Designing a nanobody against the HicA-like protein YcfA

The target is YcfA from the Terrabacteria group, a predicted RNA-binding protein of the HicA-like mRNA interferase family with a dsRBD-like fold. The site studied here spans helical surface, a little strand and neighboring loops, and it presents both basic and acidic side chains.

The target sequence, possibly one domain of the protein: MSPRQFPVCSGTDVVRALEKCGFEVVATRGSHCKLRQFAEDETRTVIVPLHDTLAVGTLASIVRQAGRTSERLRDLL

The starting binder, a nanobody of 115 residues: QVQLVESGGGLVQAGGSLRLSCAASGFISSVNWMYWYRQAPGKEREWVAAINLQEPDAEYADSVKGRFTISRDNAKNTVYLQMNSLKPEDTAVYYCYVASKGAYWGQGTQVTVSA

Folding the sequences together gives this model.
């Protein structure tokens, strides 16, 4: 699966988008934020680097970690 | 622990309106977001709307934008979903959800939209 092009966004922008999608921040340590979503049949965990500008490969990885929520997350970035 | 109770569901004709309520109780001081999800028969539960409880920030699924409005009354610890211009495709059990050291779901309220 090829990475989709994304707008320029910060780690904080991605964290906010994940929160809108039902993820909860469960820890922030150093320069990374850990979020978790409890769906009816699974738990998803996403780690977001809190850089001012995230690389495209990092964004693609975050979208993959979001699992079934990935399409919604793309819509909010 | 958080308890969520949904209400306001029912049977309505297409084009009609309903207002759902989600009353939260228990240990809610650390809850920042409340959400509406829905599940139609044979389908996965899908996200519908979200509202931040501290800031004026709300978001909607594309399928409901312009028709649904999420709102809150912090004095009552209650979130509402105003559903206008209802379509048969909106037929589902609607669930309120919060995350607070775990997942908390209400039992759901049925919305049925007849053609």
């Amino acid at each position: 699966m090829s990475p989709r092009q994304f707008p320029v966004c910060s780690g904080t922008d991605v964290v906010r988008a994940l929160e809108k999608c039902g993820f909860e921040v469960v820890a922030t340590r150093g320069s990374h934020c850990k979020l978790r979503q409890f769906a009816e049949d699974e738990t998803r965990t996403v780690i977001v680097p809190l850089h001012d500008t995230l690389a495209v490969g990092t964004l693609a990885s975050i979208v993959r970690q979001a699992g079934r929520t990935s399409e919604r997350l793309r819509d909010l970035l | 622990q958080v308890q969520l109770v949904e209400s306001g569901g029912g049977l309505v004709q297409a084009g009609g309106s309903l207002r759902l309520s989600c009353a939260a109780s228990g240990f809610i001081s650390s809850v920042n977001w409340m959400y509406w999800y829905r599940q139609a028969p044979g389908k996965e539960r899908e996200w519908v709307a979200a509202i931040n409880l501290q800031e004026p920030d709300a978001e909607y699924a594309d399928s409901v934008k312009g028709r649904f409005t999420i709102s809150r009354d912090n004095a009552k610890n209650t979130v509402y979903l105003q559903m206008n211009s209802l379509k048969p495709e909106d037929t589902a059990v609607y669930y309120c959800y919060v995350a607070s050291k775990g997942a908390y779901w209400g039992q759901g309220t049925q919305v049925t939209v007849s053609a």

On the target, the site includes the helical residues R16, E19, K20, R72 and L76, the strand residue E24, and the loop residues G22, F38, A39 and R68. Numbering runs sequentially along each chain and follows no antibody scheme. All structures and binding effects described here are computed, not measured.

Every substitution is in the binder, whose three variable loops are CDR1, CDR2 and CDR3. Each design is built from and compared with the baseline, the best design so far, which at first is the starting binder.

If I introduce E59Y in CDR2, does predicted binding go down?

Prediction: Yes, it drops. Binder E59 forms a salt bridge with target K20 and rests against K20 and L76. Tyrosine has no negative charge to offer the lysine, a likely reason for the loss, though the variant cannot be placed reliably on the target. The baseline keeps E59.

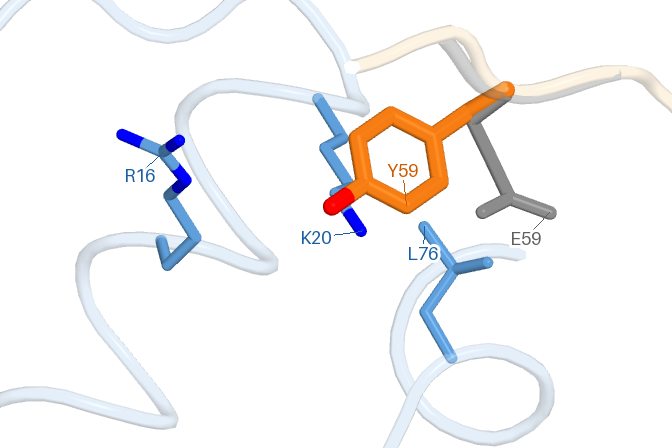
E59Y is overlaid on the earlier design's pose, with the old side chain in gray, the new one in orange, and target R16, K20 and L76 in blue. Throughout, dashed lines are the polar contacts of just the one model drawn; only those that persist from model to model count as bonds in the text.

Is the K101G variant, altered in CDR3, expected to be a stronger binder?

Prediction: Yes, stronger. Binder residue 101 hydrogen-bonds to target E24 through its backbone, so the bond survives removal of the side chain. Elsewhere, binder A50 comes into contact with target K20. Glycine may let the loop settle more comfortably around the same backbone bond. This design becomes the baseline.

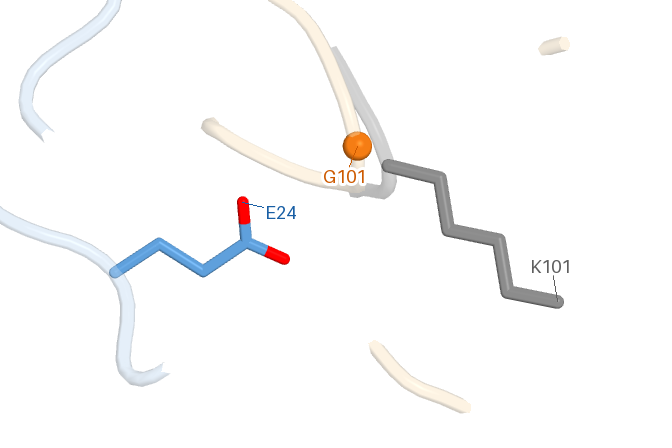
K101G is shown with target E24.

How does E55S in CDR2 rate as a change to modelled binding?

Prediction: Very harmful, most likely. Binder E55 makes a salt bridge with target R16. Serine is shorter and neutral, and with it no dependable arrangement of the complex emerges. The charge pair probably helps hold CDR2 against the helix, and E55 stays.

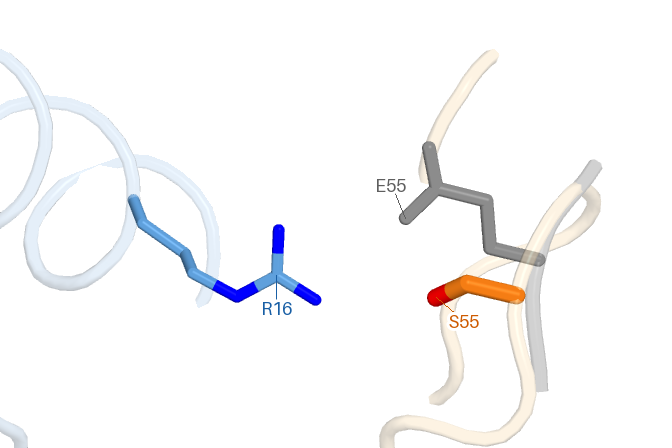
E55S is shown with target R16.

Does S100K in CDR3 make the binder less effective in the computed complex?

Prediction: No, more effective. Serine and lysine alike only graze target E24, and binder A99 loses its packing against that residue, so the contacts do not explain the gain. A loose attraction between the lysine and the acidic E24 is one possibility. The baseline now carries S100K and K101G.

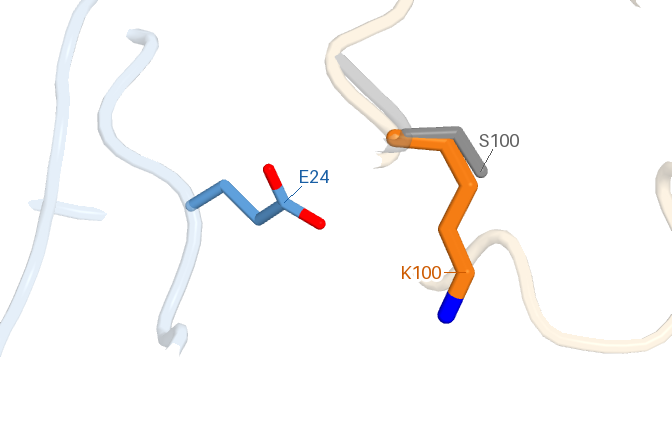
S100K appears beside target E24.

If I put W33R into CDR1, does expected binding fall?

Prediction: Yes, it falls sharply. Binder W33 lies against target R16, E19 and K20, whose side chains have hydrocarbon stretches that suit a broad, flat ring. The arginine variant has no trustworthy placement. It plausibly suffers both from losing the ring and from bringing positive charge near two basic target residues. W33 is retained.

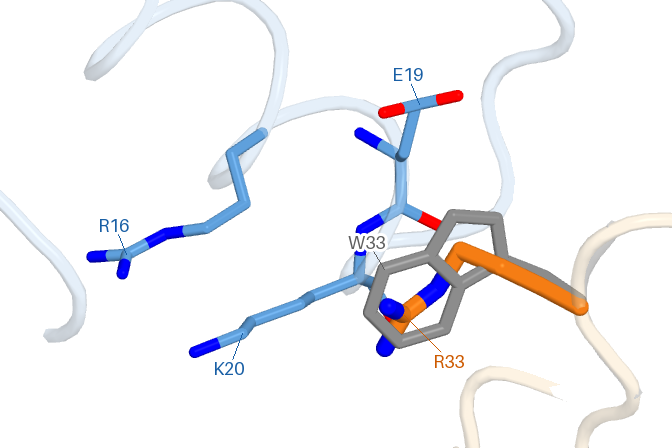
W33R is laid onto the earlier pose, with target R16, E19 and K20.

Is the variant combining D57E and E59D in CDR2 with Y97H and G102Q in CDR3 predicted to bind more strongly?

Prediction: No, it is a much weaker binder. Both CDR2 acids keep their salt bridges to target K20, and binder E57 adds one to target R16 while packing against both. In CDR3, H97 loses the tyrosine's faint contacts with target G22 and F38, and Q102 skims only F38 where glycine skims E24 too. These contacts do not account for so large a loss, and no single substitution can be blamed. None is kept.

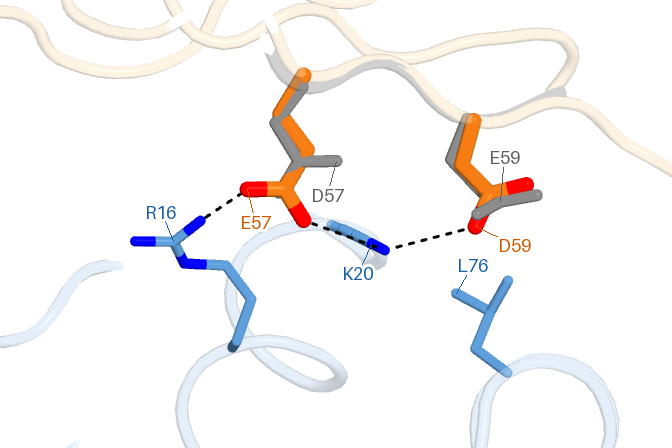
D57E and E59D are shown with target R16, K20 and L76.

How should Y35S in CDR1 be rated for its effect on computed binding?

Prediction: Severely harmful, most likely. Binder Y35 hydrogen-bonds to the backbone of target E19 and nestles against E19, K20 and G22. Serine also has a hydroxyl, but probably cannot reach that backbone or fill the ring's space. The variant's position on the target is uncertain, and the baseline stands.

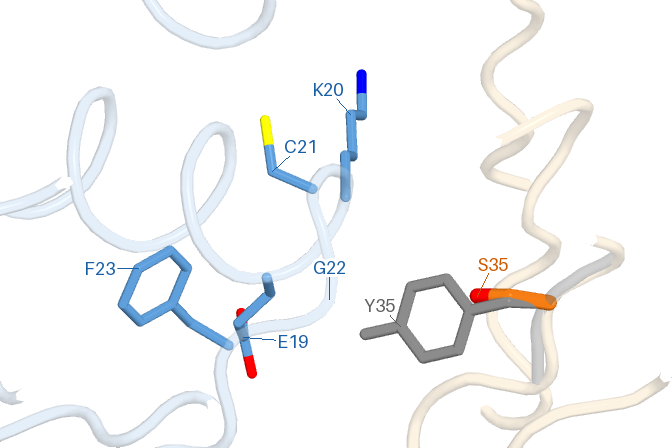
Y35S is superimposed on the earlier pose, with target residues E19 through F23.

Does W33L render the binder less effective at its modelled binding?

Prediction: Yes, far less effective. The tryptophan's contacts with target R16, E19 and K20 give way to a poorly defined complex. Leucine is hydrophobic and adds no charge, which suggests that this position needs the size or flatness of the ring as well as a nonpolar surface. The substitution is dropped.

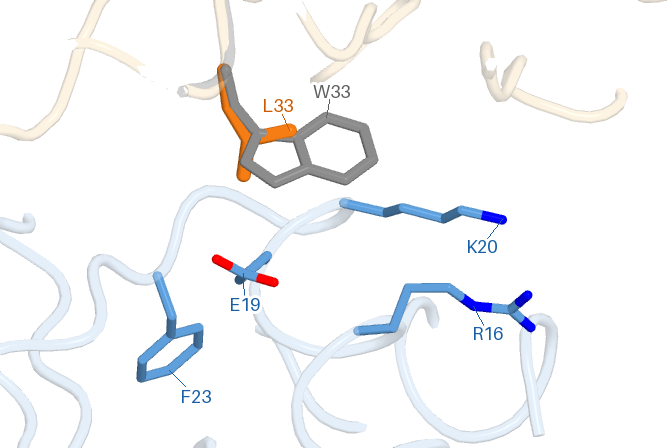
W33L is overlaid on the earlier pose, with target R16, E19, K20 and F23.

If I introduce A99P in CDR3, does computed binding decline?

Prediction: Yes, steeply. In the baseline, binder A99 sits against target F38, whereas proline sits against target E24. That swap alone hardly explains the size of the loss. Proline restricts the backbone and removes an amide hydrogen, so it may distort CDR3. Alanine remains.

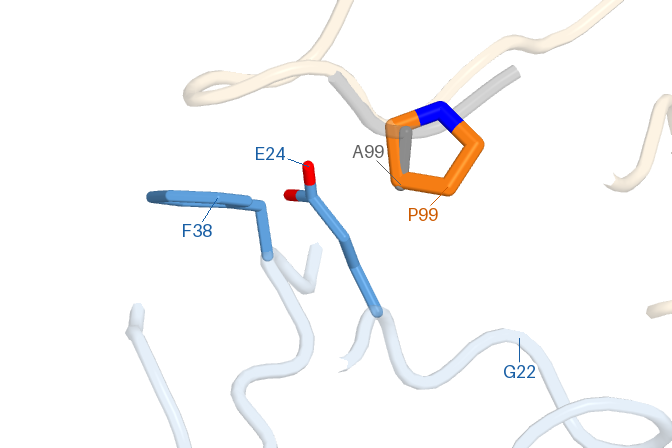
A99P is shown with target G22, E24 and F38.

Is the G102V variant expected to be a stronger binder?

Prediction: No, it is weaker. Binder G102 brushes target E24 and F38, and valine brushes only F38. Elsewhere, binder E44 gains a salt bridge to target R68 and binder A99 regains contact with target E24, so the contacts leave the decline unexplained. A branched side chain may suit this part of the loop poorly. G102 is kept.

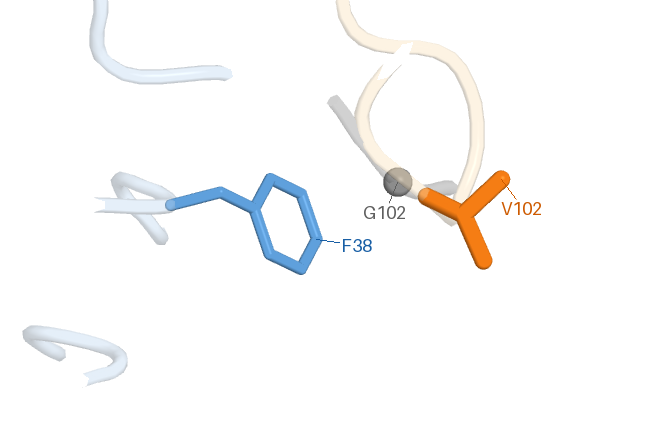
G102V appears with target F38.

How does Y35H rate as a change to predicted binding?

Prediction: Very harmful, most likely. Histidine keeps an aromatic ring, yet the variant finds no convincing fit. Being shorter than tyrosine, it probably cannot both bond to the backbone of target E19 and cover E19, K20 and G22. Together with Y35S, this suggests that neither a hydroxyl nor a small ring is enough. Y35 stays.

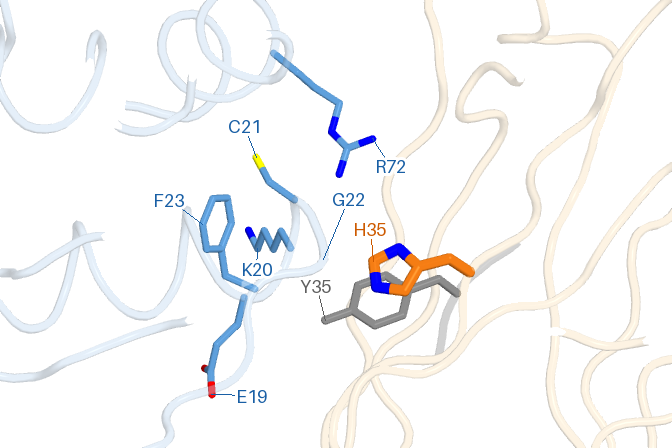
Y35H is shown with target residues E19 through F23 and R72.

Do D57S, Y97D, A99V and G101T together make the binder less effective in the model?

Prediction: Yes, much less effective. In the baseline, D57 pairs with target K20, Y97 grazes target G22 and F38, A99 leans on F38, and the G101 backbone bonds to target E24. The variant is too uncertainly placed to show which contacts survive. Losing the acid may contribute, but the four effects cannot be separated. All four substitutions are discarded.

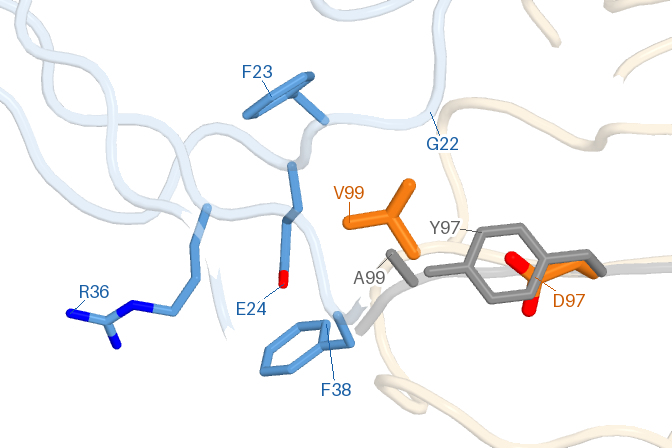
A99V and Y97D are laid onto the earlier pose, with target G22, F23, E24, R36 and F38.

If I introduce D57N alone, does modelled binding go down?

Prediction: Yes, it drops a long way. Asparagine is close to aspartate in size and shape, but cannot make the salt bridge that binder D57 forms with target K20, and no reliable complex results. So conservative a swap points to the charge itself as what matters. The baseline keeps D57.

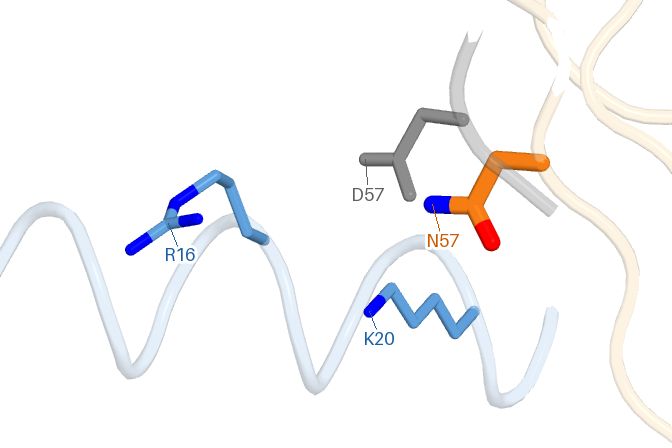
D57N is shown with target R16 and K20.

Is the W33N variant computed to be a stronger binder?

Prediction: No, it is far weaker. Small, polar asparagine is unlikely to cover target R16, E19 and K20 as tryptophan does, and the variant has no settled position. Basic, aliphatic and polar replacements all fare badly here, which makes the missing ring their likeliest shared problem. W33 remains.

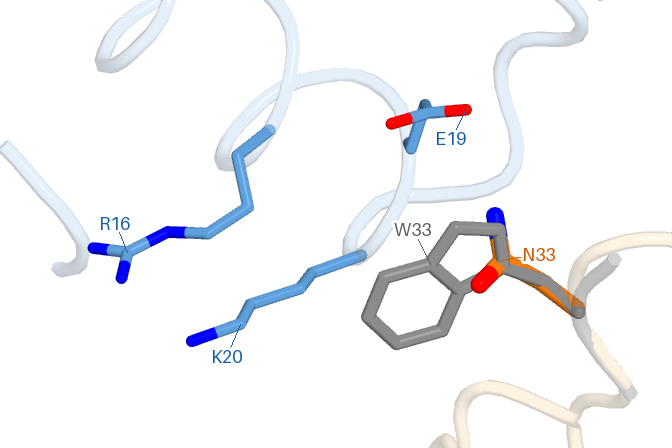
W33N is superimposed on the earlier pose, with target R16, E19 and K20.

How should Y97K be rated for its effect on expected binding?

Prediction: Strongly harmful, most likely. Binder Y97 has only slight contact with target G22 and F38, while lysine makes a hydrogen bond to the G22 backbone. Binder E44 also pairs with target R68, and binder A99 meets target E24. These added contacts do not explain the loss. The tyrosine may instead support the shape of the binder's own surface, and it is retained.

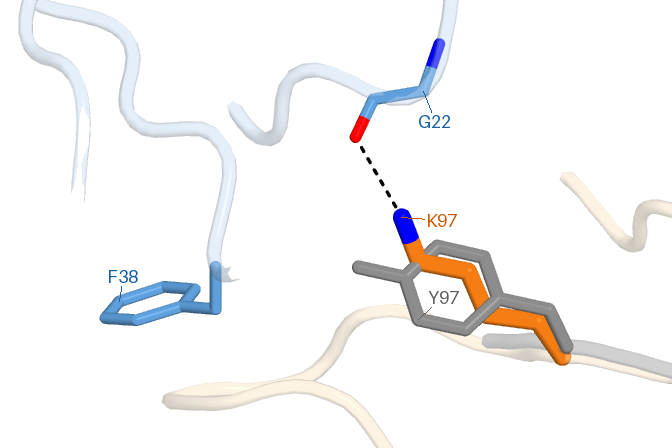
Y97K appears with target G22 and F38.

Do V31I and N32K in CDR1, together with N52S and A58T in CDR2, render the binder less effective in the model?

Prediction: No, more effective. None of the four original residues touches the target consistently, and neither do I31 and S52. Binder K32 now grazes target E19, binder T58 grazes target K20, and binder A99 packs against target E24 again. Attraction between K32 and E19, or subtle reshaping of the loops, could help, but the gain belongs to the group. All four join the baseline.

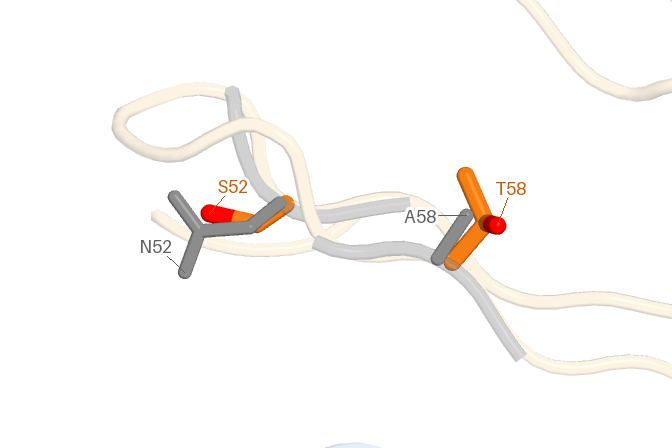
A58T and N52S are shown, with no target residue near enough to be drawn.

If I introduce Q54R in CDR2 along with A99P, G101R and A103G in CDR3, does predicted binding go down?

Prediction: Yes, heavily. Binder Q54 has no lasting target contact, while A99 rests on target E24, the G101 backbone bonds to E24, and A103 lies against target F38. The variant cannot be positioned with any assurance. A99P is a suspect because it is damaging alone in an earlier baseline, though the others may contribute. The baseline is unchanged.

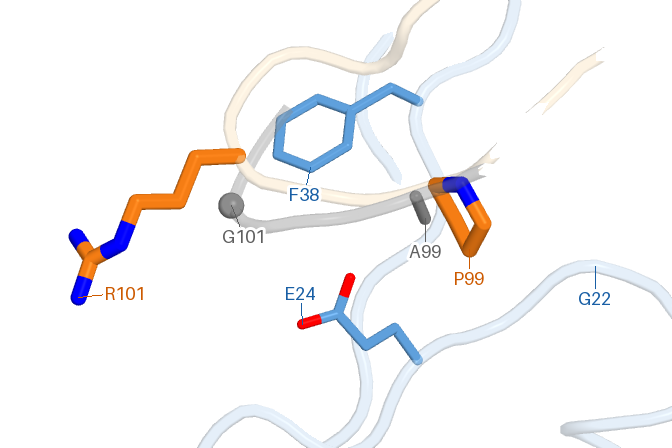
A99P and G101R are overlaid on the earlier pose, with target G22, E24 and F38.

Is the K100R variant expected to be a stronger binder?

Prediction: No, it binds about as well. Arginine, like lysine, makes only glancing contact with target E24. This fits the idea that a positive charge helps at binder position 100 without needing a precise geometry. K100 stays.

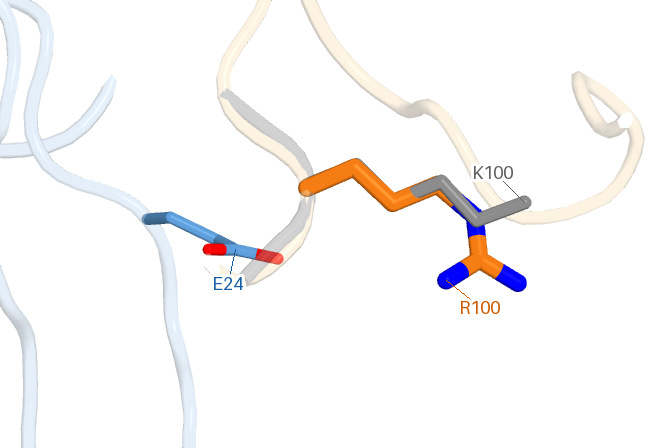
K100R is shown with target E24.

The best design overall carries V31I, N32K, N52S, A58T, S100K and K101G. It is predicted to bind far better than the starting nanobody, and its interface is modelled with moderate confidence.

Its sequence: QVQLVESGGGLVQAGGSLRLSCAASGFISSIKWMYWYRQAPGKEREWVAAISLQEPDTEYADSVKGRFTISRDNAKNTVYLQMNSLKPEDTAVYYCYVAKGGAYWGQGTQVTVSA

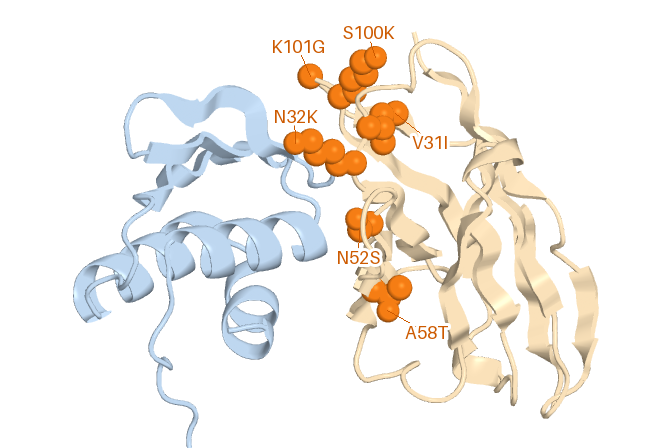
The whole final complex is shown with the target in pale blue, the binder in pale orange, and the side chains that differ from the start as orange spheres.

Against this target, the predictions favor a binder that meets the helix bearing R16, E19 and K20 with aromatic rings and acids. Binder position 33 calls for the broad ring of tryptophan, and position 35 for a tyrosine that can both pack and reach the target backbone. Binder E55, D57 and E59 supply the negative charges that pair with target R16 and K20. In the final model, binder W47 also contacts target K20 and R72, and binder Y37 and W105 contact target A39, but no substitution tests these framework positions.

Near target E24 and F38, the predictions favor a CDR3 with tyrosine at 97, alanine at 99, lysine or arginine at 100, and glycines at 101 and 102. Binder I31, K32, S52 and T58 are favored as a set. The changes to avoid are replacing W33 or Y35, neutralizing any of the three CDR2 acids, and introducing lysine at 97, proline at 99 or valine at 102, even where the model shows a new contact.